Client: The target is nucleoside 2-deoxyribosyltransferase: MMKFYIAGPVSGQPNHNAEAFKSVADQITDSGNAALYTSLLPKGMSEPEYMKFAHAMLEVCDVVVLLPRWSMSEGATAEFHWAVKLGKKIVRQEHLPLIFRHWHKRDILLQEATQEVLGMVSGSRLNRQTSSVSHTNV

The starting design is a 73-residue minibinder: SEEEEIELKYYEKYLKKVEKLAKLNPKAAKVFARLFERFRKEDNASIAEAYFIMTDVWKNIYNKLIEEKKKKQ

A model of the two together, with the target as the first chain:
């Protein structure tokens, strides 16, 4: 399970862009992963307080997901630059289906790469130490 | 554009991972790069998407090579 932080425009959007955030959040949760975004937080806090929680979510997330028009939002742009400084994986929302679709291939690719790399190592004399000297008499 | 900035950033990250792997084992770096490009082509994945999936593959290869190198010491 991975944690995805959703960054996008909120201020100046109809209904605080809730439908766009929920749509992406549902895709993330339907894939068996966690969605983090500030509209999960209680209403009534100040903007600096919301930004403090957003910063914490950014620090703990594995991936930042960018909604459409994120670059037109001061908040989302700040979160993007902070995510870059934190070294977070950053993806656009339209690419999420490709990521989720290919998640199962990760294990297949991992095994294929491991076998090829181990084959390179096995072709050396370094593997002569494989031994069954632990023959137990019982 | 900022989209181009995202792709360029992930391409730089990818190249650094290939270089780090190559310093440890050049043939393993070639395997990783070939699988990365094959995945991009066959699945029509952006650099960021391929990086997301393949970073776990990189970590596994790297850790196994480090373990094998420690055994030689």
């Amino acid at each position: 399970m991975m944690k995805f932080y959703i960054a996008g425009p909120v201020s100046g959007q109809p209904n605080h862009n809730a439908e766009a955030f929920k749509s992406v959040a549902d895709q993330i949760t339907d894939s068996g992963n966690a969605a983090l975004y500030t509209s999960l937080l209680p209403k009534g806090m100040s903007e600096p307080e919301y930004m403090k929680f957003a910063h914490a979510m950014l620090e703990v997330c594995d991936v930042v997901v960018l909604l459409p028009r994120w670059s037109m939002s001061e908040g989302a742009t700040a979160e993007f630059h902070w995510a870059v400084k934190l070294g977070k994986k950053i993806v656009r929302q339209e690419h999420l289906p490709l990521i989720f679709r290919h998640w199962h291939k990760r294990d297949i690719l991992l095994q294929e790469a491991t076998q090829e790399v181990l084959g390179m190592v096995s072709g050396s004399r370094l593997n002569r130490q494989t031994s069954s000297v632990s023959h137990t008499n019982v | 554009s900022e989209e181009e900035e995202i792709e360029l950033k992930y391409y730089e990250k990818y190249l650094k991972k290939v270089e780090k792997l190559a310093k440890l084992n050049p043939k393993a770096a070639k395997v990783f790069a070939r699988l990365f490009e094959r995945f991009r082509k066959e699945d029509n994945a952006s650099i960021a998407e391929a990086y997301f999936i393949m970073t776990d593959v990189w970590k596994n290869i790297y850790n196994k090579l480090i373990e094998e190198k420690k055994k030689k010491q």

Where does it sit?

Consultant: On a mostly helical surface. Binder helix 3 runs along target residues including I99, W103, L109, L110 and V117, while helix 2 forms salt bridges with target K105, E112 and E116. All structures and outcomes here are predictions, so experiments could show something different.

Client: What does F39T+N60E do?

Consultant: It is inferior to the starting design by the score. Originally, binder F39 rests against target H102 and L109, while binder N60 touches target L110 and hydrogen-bonds to T114. The variant has no reliable placement, so its contacts are unknown and neither mutation can be singled out.

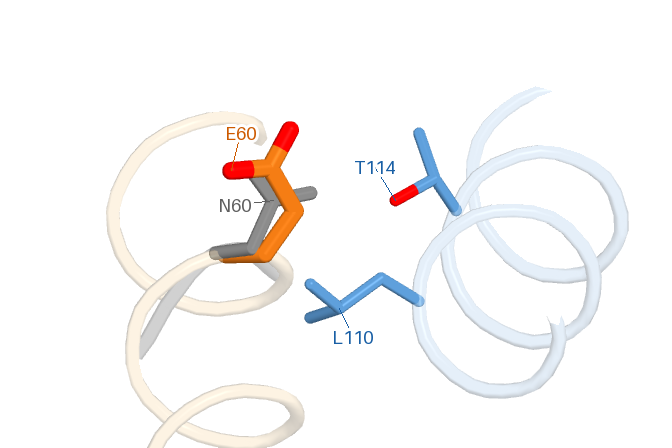
N60E is shown near target L110 and T114, with the old side chain gray, the new one orange and target residues blue. Throughout, dashed lines are the polar contacts of just the one model drawn; the text counts only contacts that most of the models share.

Client: And E5R, in helix 1?

Consultant: The score is essentially unchanged. Neither glutamate nor arginine keeps contact with the target, which may be why reversing the charge matters little. The starting design remains the baseline.

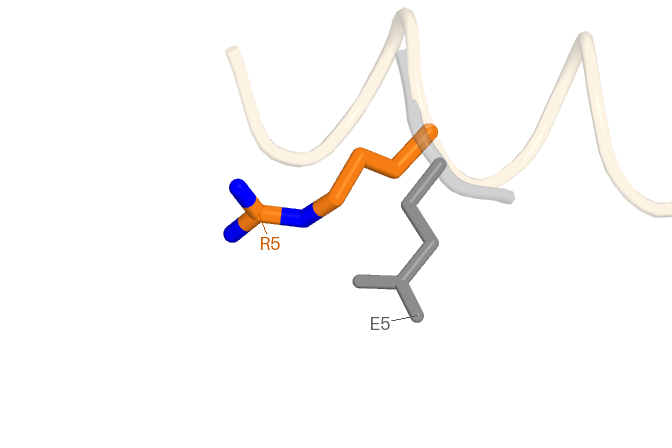
E5R is shown with the old binder laid onto the new pose and no target residue near enough to draw.

Client: What about E49K, in helix 3?

Consultant: It is expected to be a much weaker binder. Binder E49 lies against target H95 and L98, whereas the lysine variant cannot be placed with confidence. Positive charge may suit this spot poorly, though no lost salt bridge explains the result.

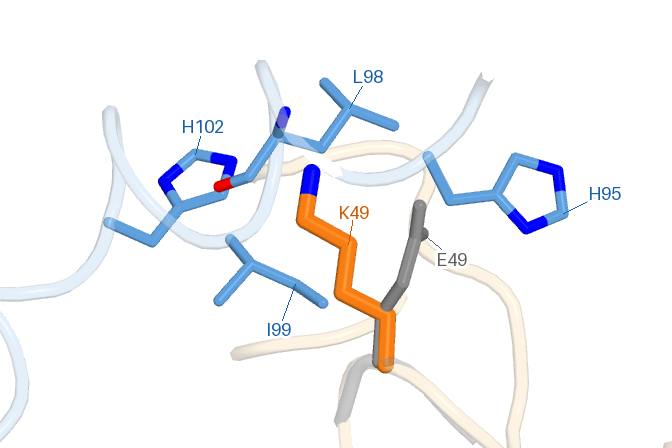
E49K is laid onto the earlier pose beside target H95, L98, I99 and H102.

Client: How does E3Y+D43E fare?

Consultant: It is about level by the score and is not kept. The longer acid at binder position 43 preserves the hydrogen bond to target H102 and the salt bridge with K105. Binder Y3 gains contact with target R92, but binder A28 loses target V117.

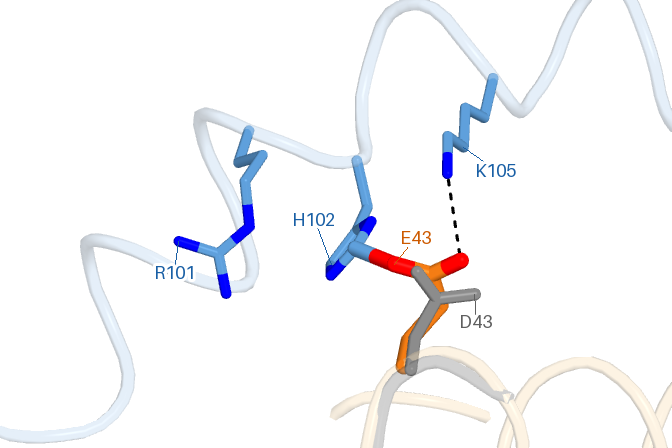
D43E is shown with target R101, H102 and K105.

Client: What comes of I6V+K9L?

Consultant: This variant is superior by the score and becomes the baseline. Neither helix 1 position had a steady contact before; now V6 meets target R92 and L9 meets target F80, a natural partner for leucine. The binder shifts, and its E2 hydrogen-bonds to the target backbone at R69 and W70, while some helix 2 contacts disappear. Engaging helix 1 probably helps, but the credit belongs to the pair.

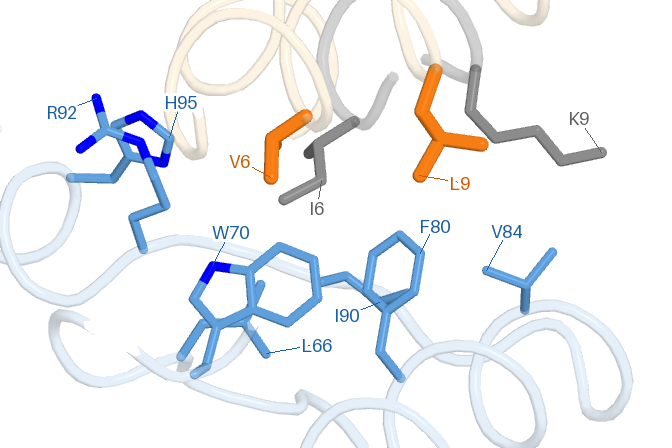
I6V+K9L is shown among target residues including W70, F80, V84 and R92.

Client: And I61F, in helix 3?

Consultant: A much stronger binder is expected, and the mutation is carried forward. Isoleucine touches target T114 and V117; phenylalanine also reaches A113. The pose adjusts, bringing binder K27 and A28 against target V117. The larger ring plausibly fills the space beside the target's small alanine more completely.

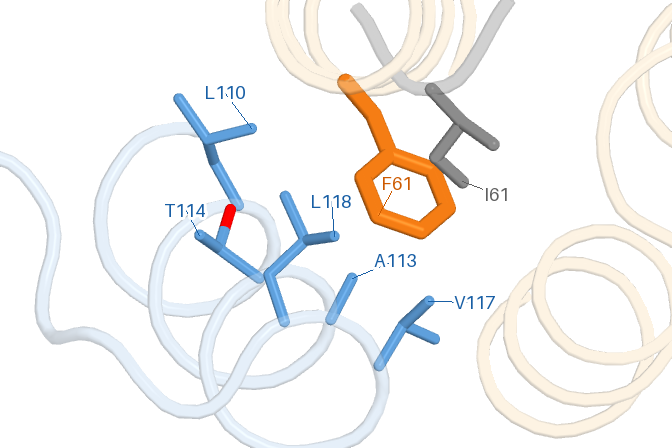
I61F is shown with target L110, A113, T114, V117 and L118.

Client: What happens with D56L+K71Y?

Consultant: By the score, it is far inferior. Binder D56 forms salt bridges with target K89 and R106, which leucine exchanges for packing against H102 and W103. Binder position 71 makes no lasting contact either way, so the lost charge is the likelier cause, although this pair cannot establish that.

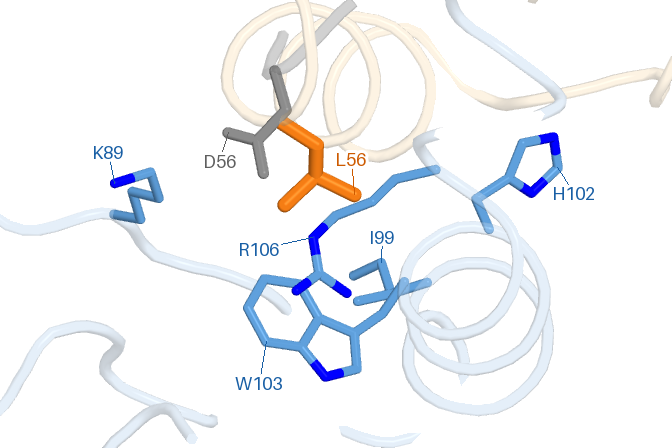
D56L is shown with target K89, H102, W103 and R106.

Client: And D56A alone?

Consultant: It is expected to be a weaker binder. Alanine touches target W103 and R106 but can form neither salt bridge. Binder T55 picks up a hydrogen bond to target K89, apparently too little to compensate.

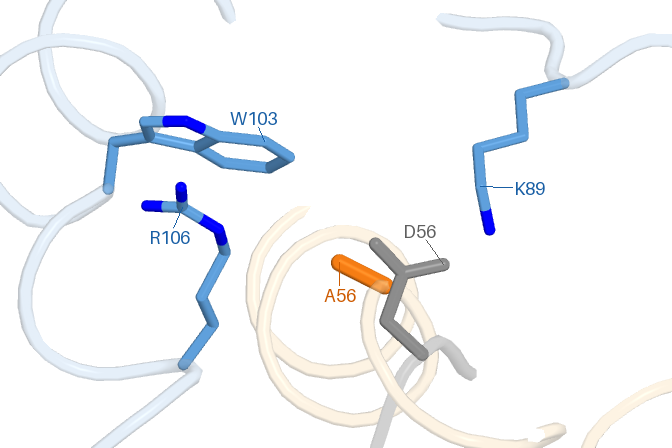
D56A is shown beside target K89, W103 and R106.

Client: How about A28L, in helix 2?

Consultant: That is far inferior by the score. Alanine sits against target V117, while leucine finds no stable partner. The binder moves, and its K27 loses both target V117 and a hydrogen bond to the E116 backbone. This suggests too little room for a bulky side chain.

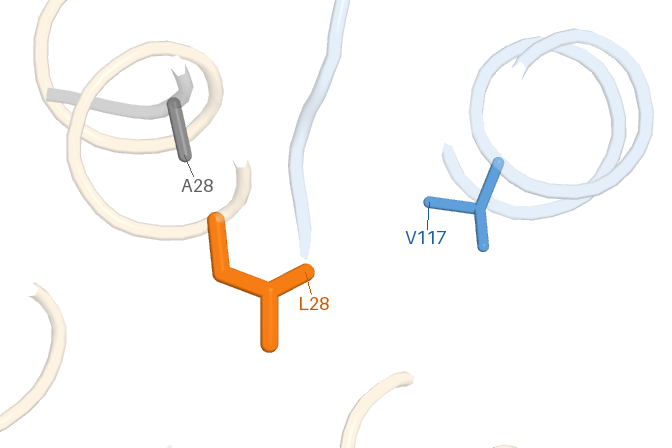
A28L is shown with target V117.

Client: What does V31I+F39L give?

Consultant: It is expected to be a far weaker binder, with no dependable pose. In the baseline, binder V31 nestles against target A113, E116 and V117, and binder F39 against target L98 and H102. Both replacements remain hydrophobic, so shape may matter at one or both positions.

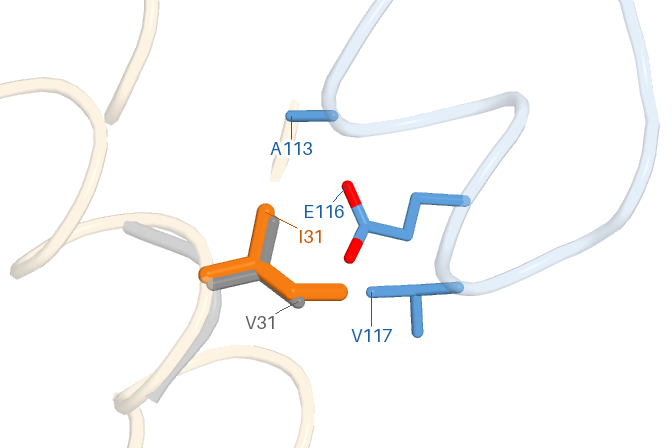
V31I is laid onto the earlier pose beside target A113, E116 and V117.

Client: And E5I+T55E?

Consultant: The pair is superior by the score and joins the baseline. Binder E5 only grazes target W70, whereas I5 packs against both W70 and F80. In helix 3, T55 brushes target K89, while E55 forms a salt bridge with it. A hydrophobic group beside aromatic rings and an acid beside lysine both make sense, and either could explain the gain.

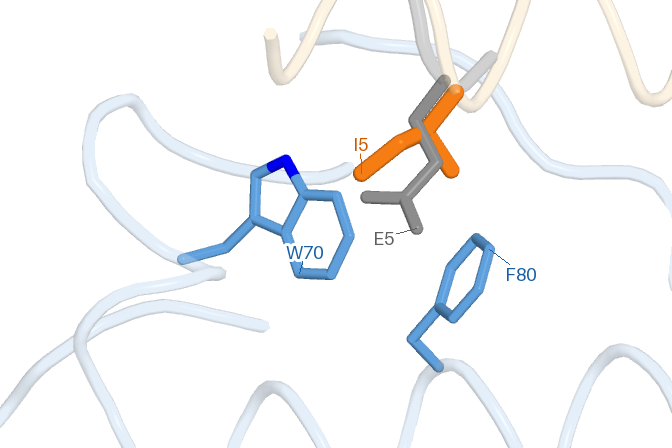
E5I is shown with target W70 and F80.

Client: What about L35R+M54R?

Consultant: The score rates it far inferior. Binder L35 contacts target E112 and A113, and binder M54 covers target L109. With the arginines, no trustworthy pose emerges. Burying charge in this packed region is probably costly, despite the target's nearby acids.

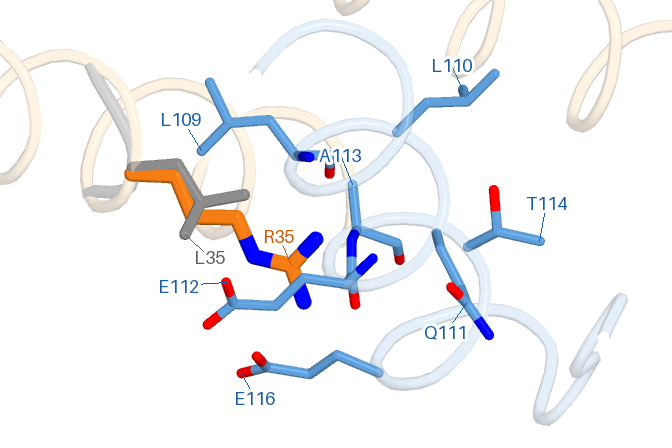
L35R is laid onto the earlier pose near target L109, E112, A113 and E116.

Client: How does E2N+F52N compare?

Consultant: A weaker binder is expected. Binder F52 sits among target M2, V63, K89, V91, I99 and W103, a largely hydrophobic pocket where the small, polar asparagine keeps only I99. Binder N2 retains a hydrogen bond to target S71 but loses glutamate's bonds to the backbone of R69, W70 and S71. Either loss could contribute.

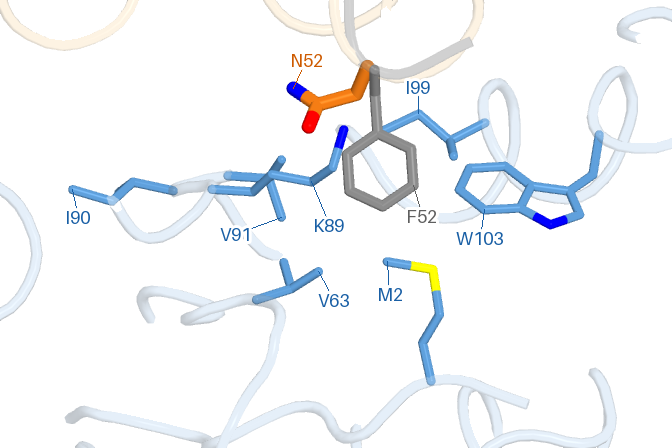
F52N is shown among target M2, V63, K89, V91, I99 and W103.

Client: And V31K+F39T?

Consultant: It comes out far inferior by the score. In a shifted pose, binder K31 touches target E116 and M120, giving up valine's contacts with A113 and V117. Binder T39 loses the ring's contact with target H102. Both changes seem to sacrifice packing, though their shares are unknown.

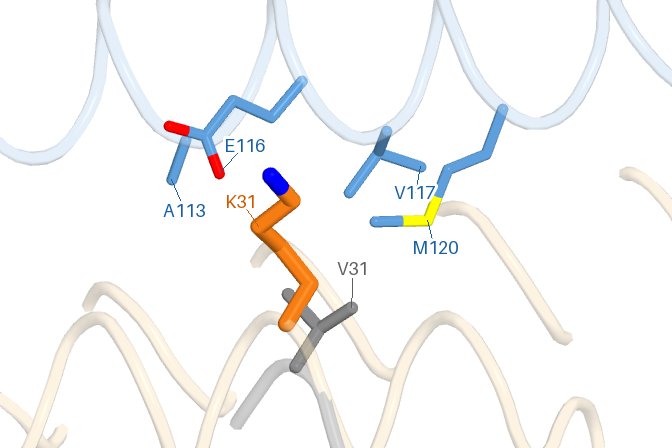
V31K is shown with target A113, E116, V117 and M120.

Client: What does D56A do on the current baseline?

Consultant: Here the score is about the same, and D56 stays. Alanine still touches target R106, without the salt bridge. Binder E55 now pairs with target K89, which may make D56 more dispensable than in the earlier baseline. A mutation's cost can depend on its neighbours.

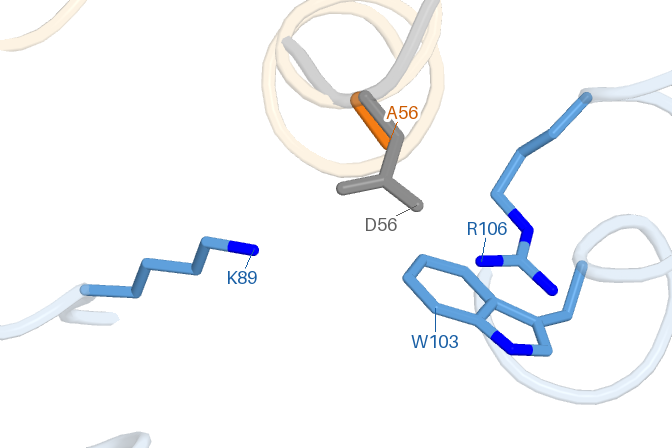
D56A is shown with target K89, W103 and R106.

Client: And E49W?

Consultant: It is inferior by the score. Tryptophan keeps glutamate's contacts with target H95 and L98 and adds H102, but binder A45, in the adjacent loop, loses target L98. Since lysine also fares poorly, this position may prefer glutamate's charge or size.

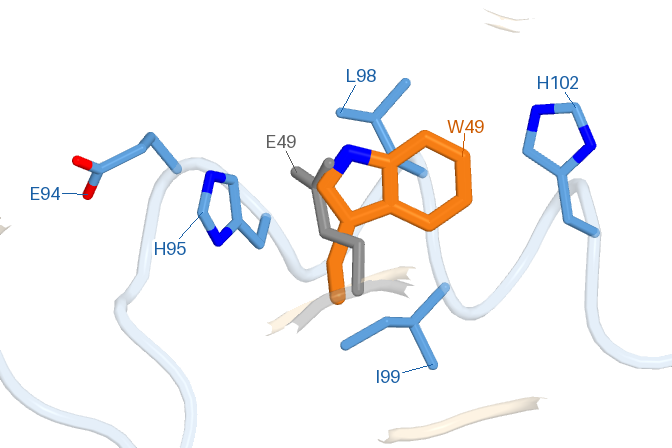
E49W is shown with target E94, H95, L98, I99 and H102.

Client: Which design is best overall?

Consultant: The one carrying E5I+I6V+K9L+T55E+I61F. It has a confidently modelled interface and is expected to be a much stronger binder than the start. Its sequence is: SEEEIVELLYYEKYLKKVEKLAKLNPKAAKVFARLFERFRKEDNASIAEAYFIMEDVWKNFYNKLIEEKKKKQ

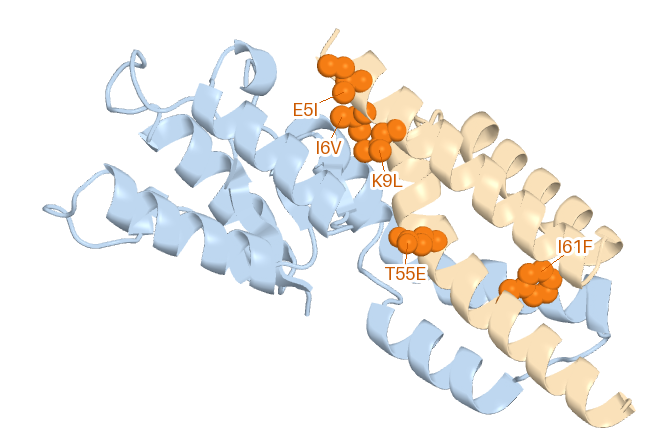
The final complex has the target in pale blue, the binder in pale orange and side chains that differ from the start as orange spheres.

Client: So what does this target want from a binder?

Consultant: The predictions favor closely fitted hydrophobic packing bordered by matching charges. The clearest single gain is phenylalanine at binder position 61, against target A113, T114 and V117, and nearby binder position 28 does better as alanine than as leucine. They also favor glutamate at binder position 49 and an acid at 55 or 56 within reach of target K89.

From paired mutations, and so less certainly, they favor binder F52 in its hydrophobic pocket and retaining binder V31, L35, F39 and M54. In helix 1, they favor aliphatic residues at 5, 6 and 9 facing target W70, F80 and R92, with binder E2 reaching the target backbone.

They disfavor bulk at binder position 28, lysine or tryptophan at 49, leaving target K89 without an acidic partner, and, probably, replacing the binder's packed hydrophobic residues with charged or small polar ones.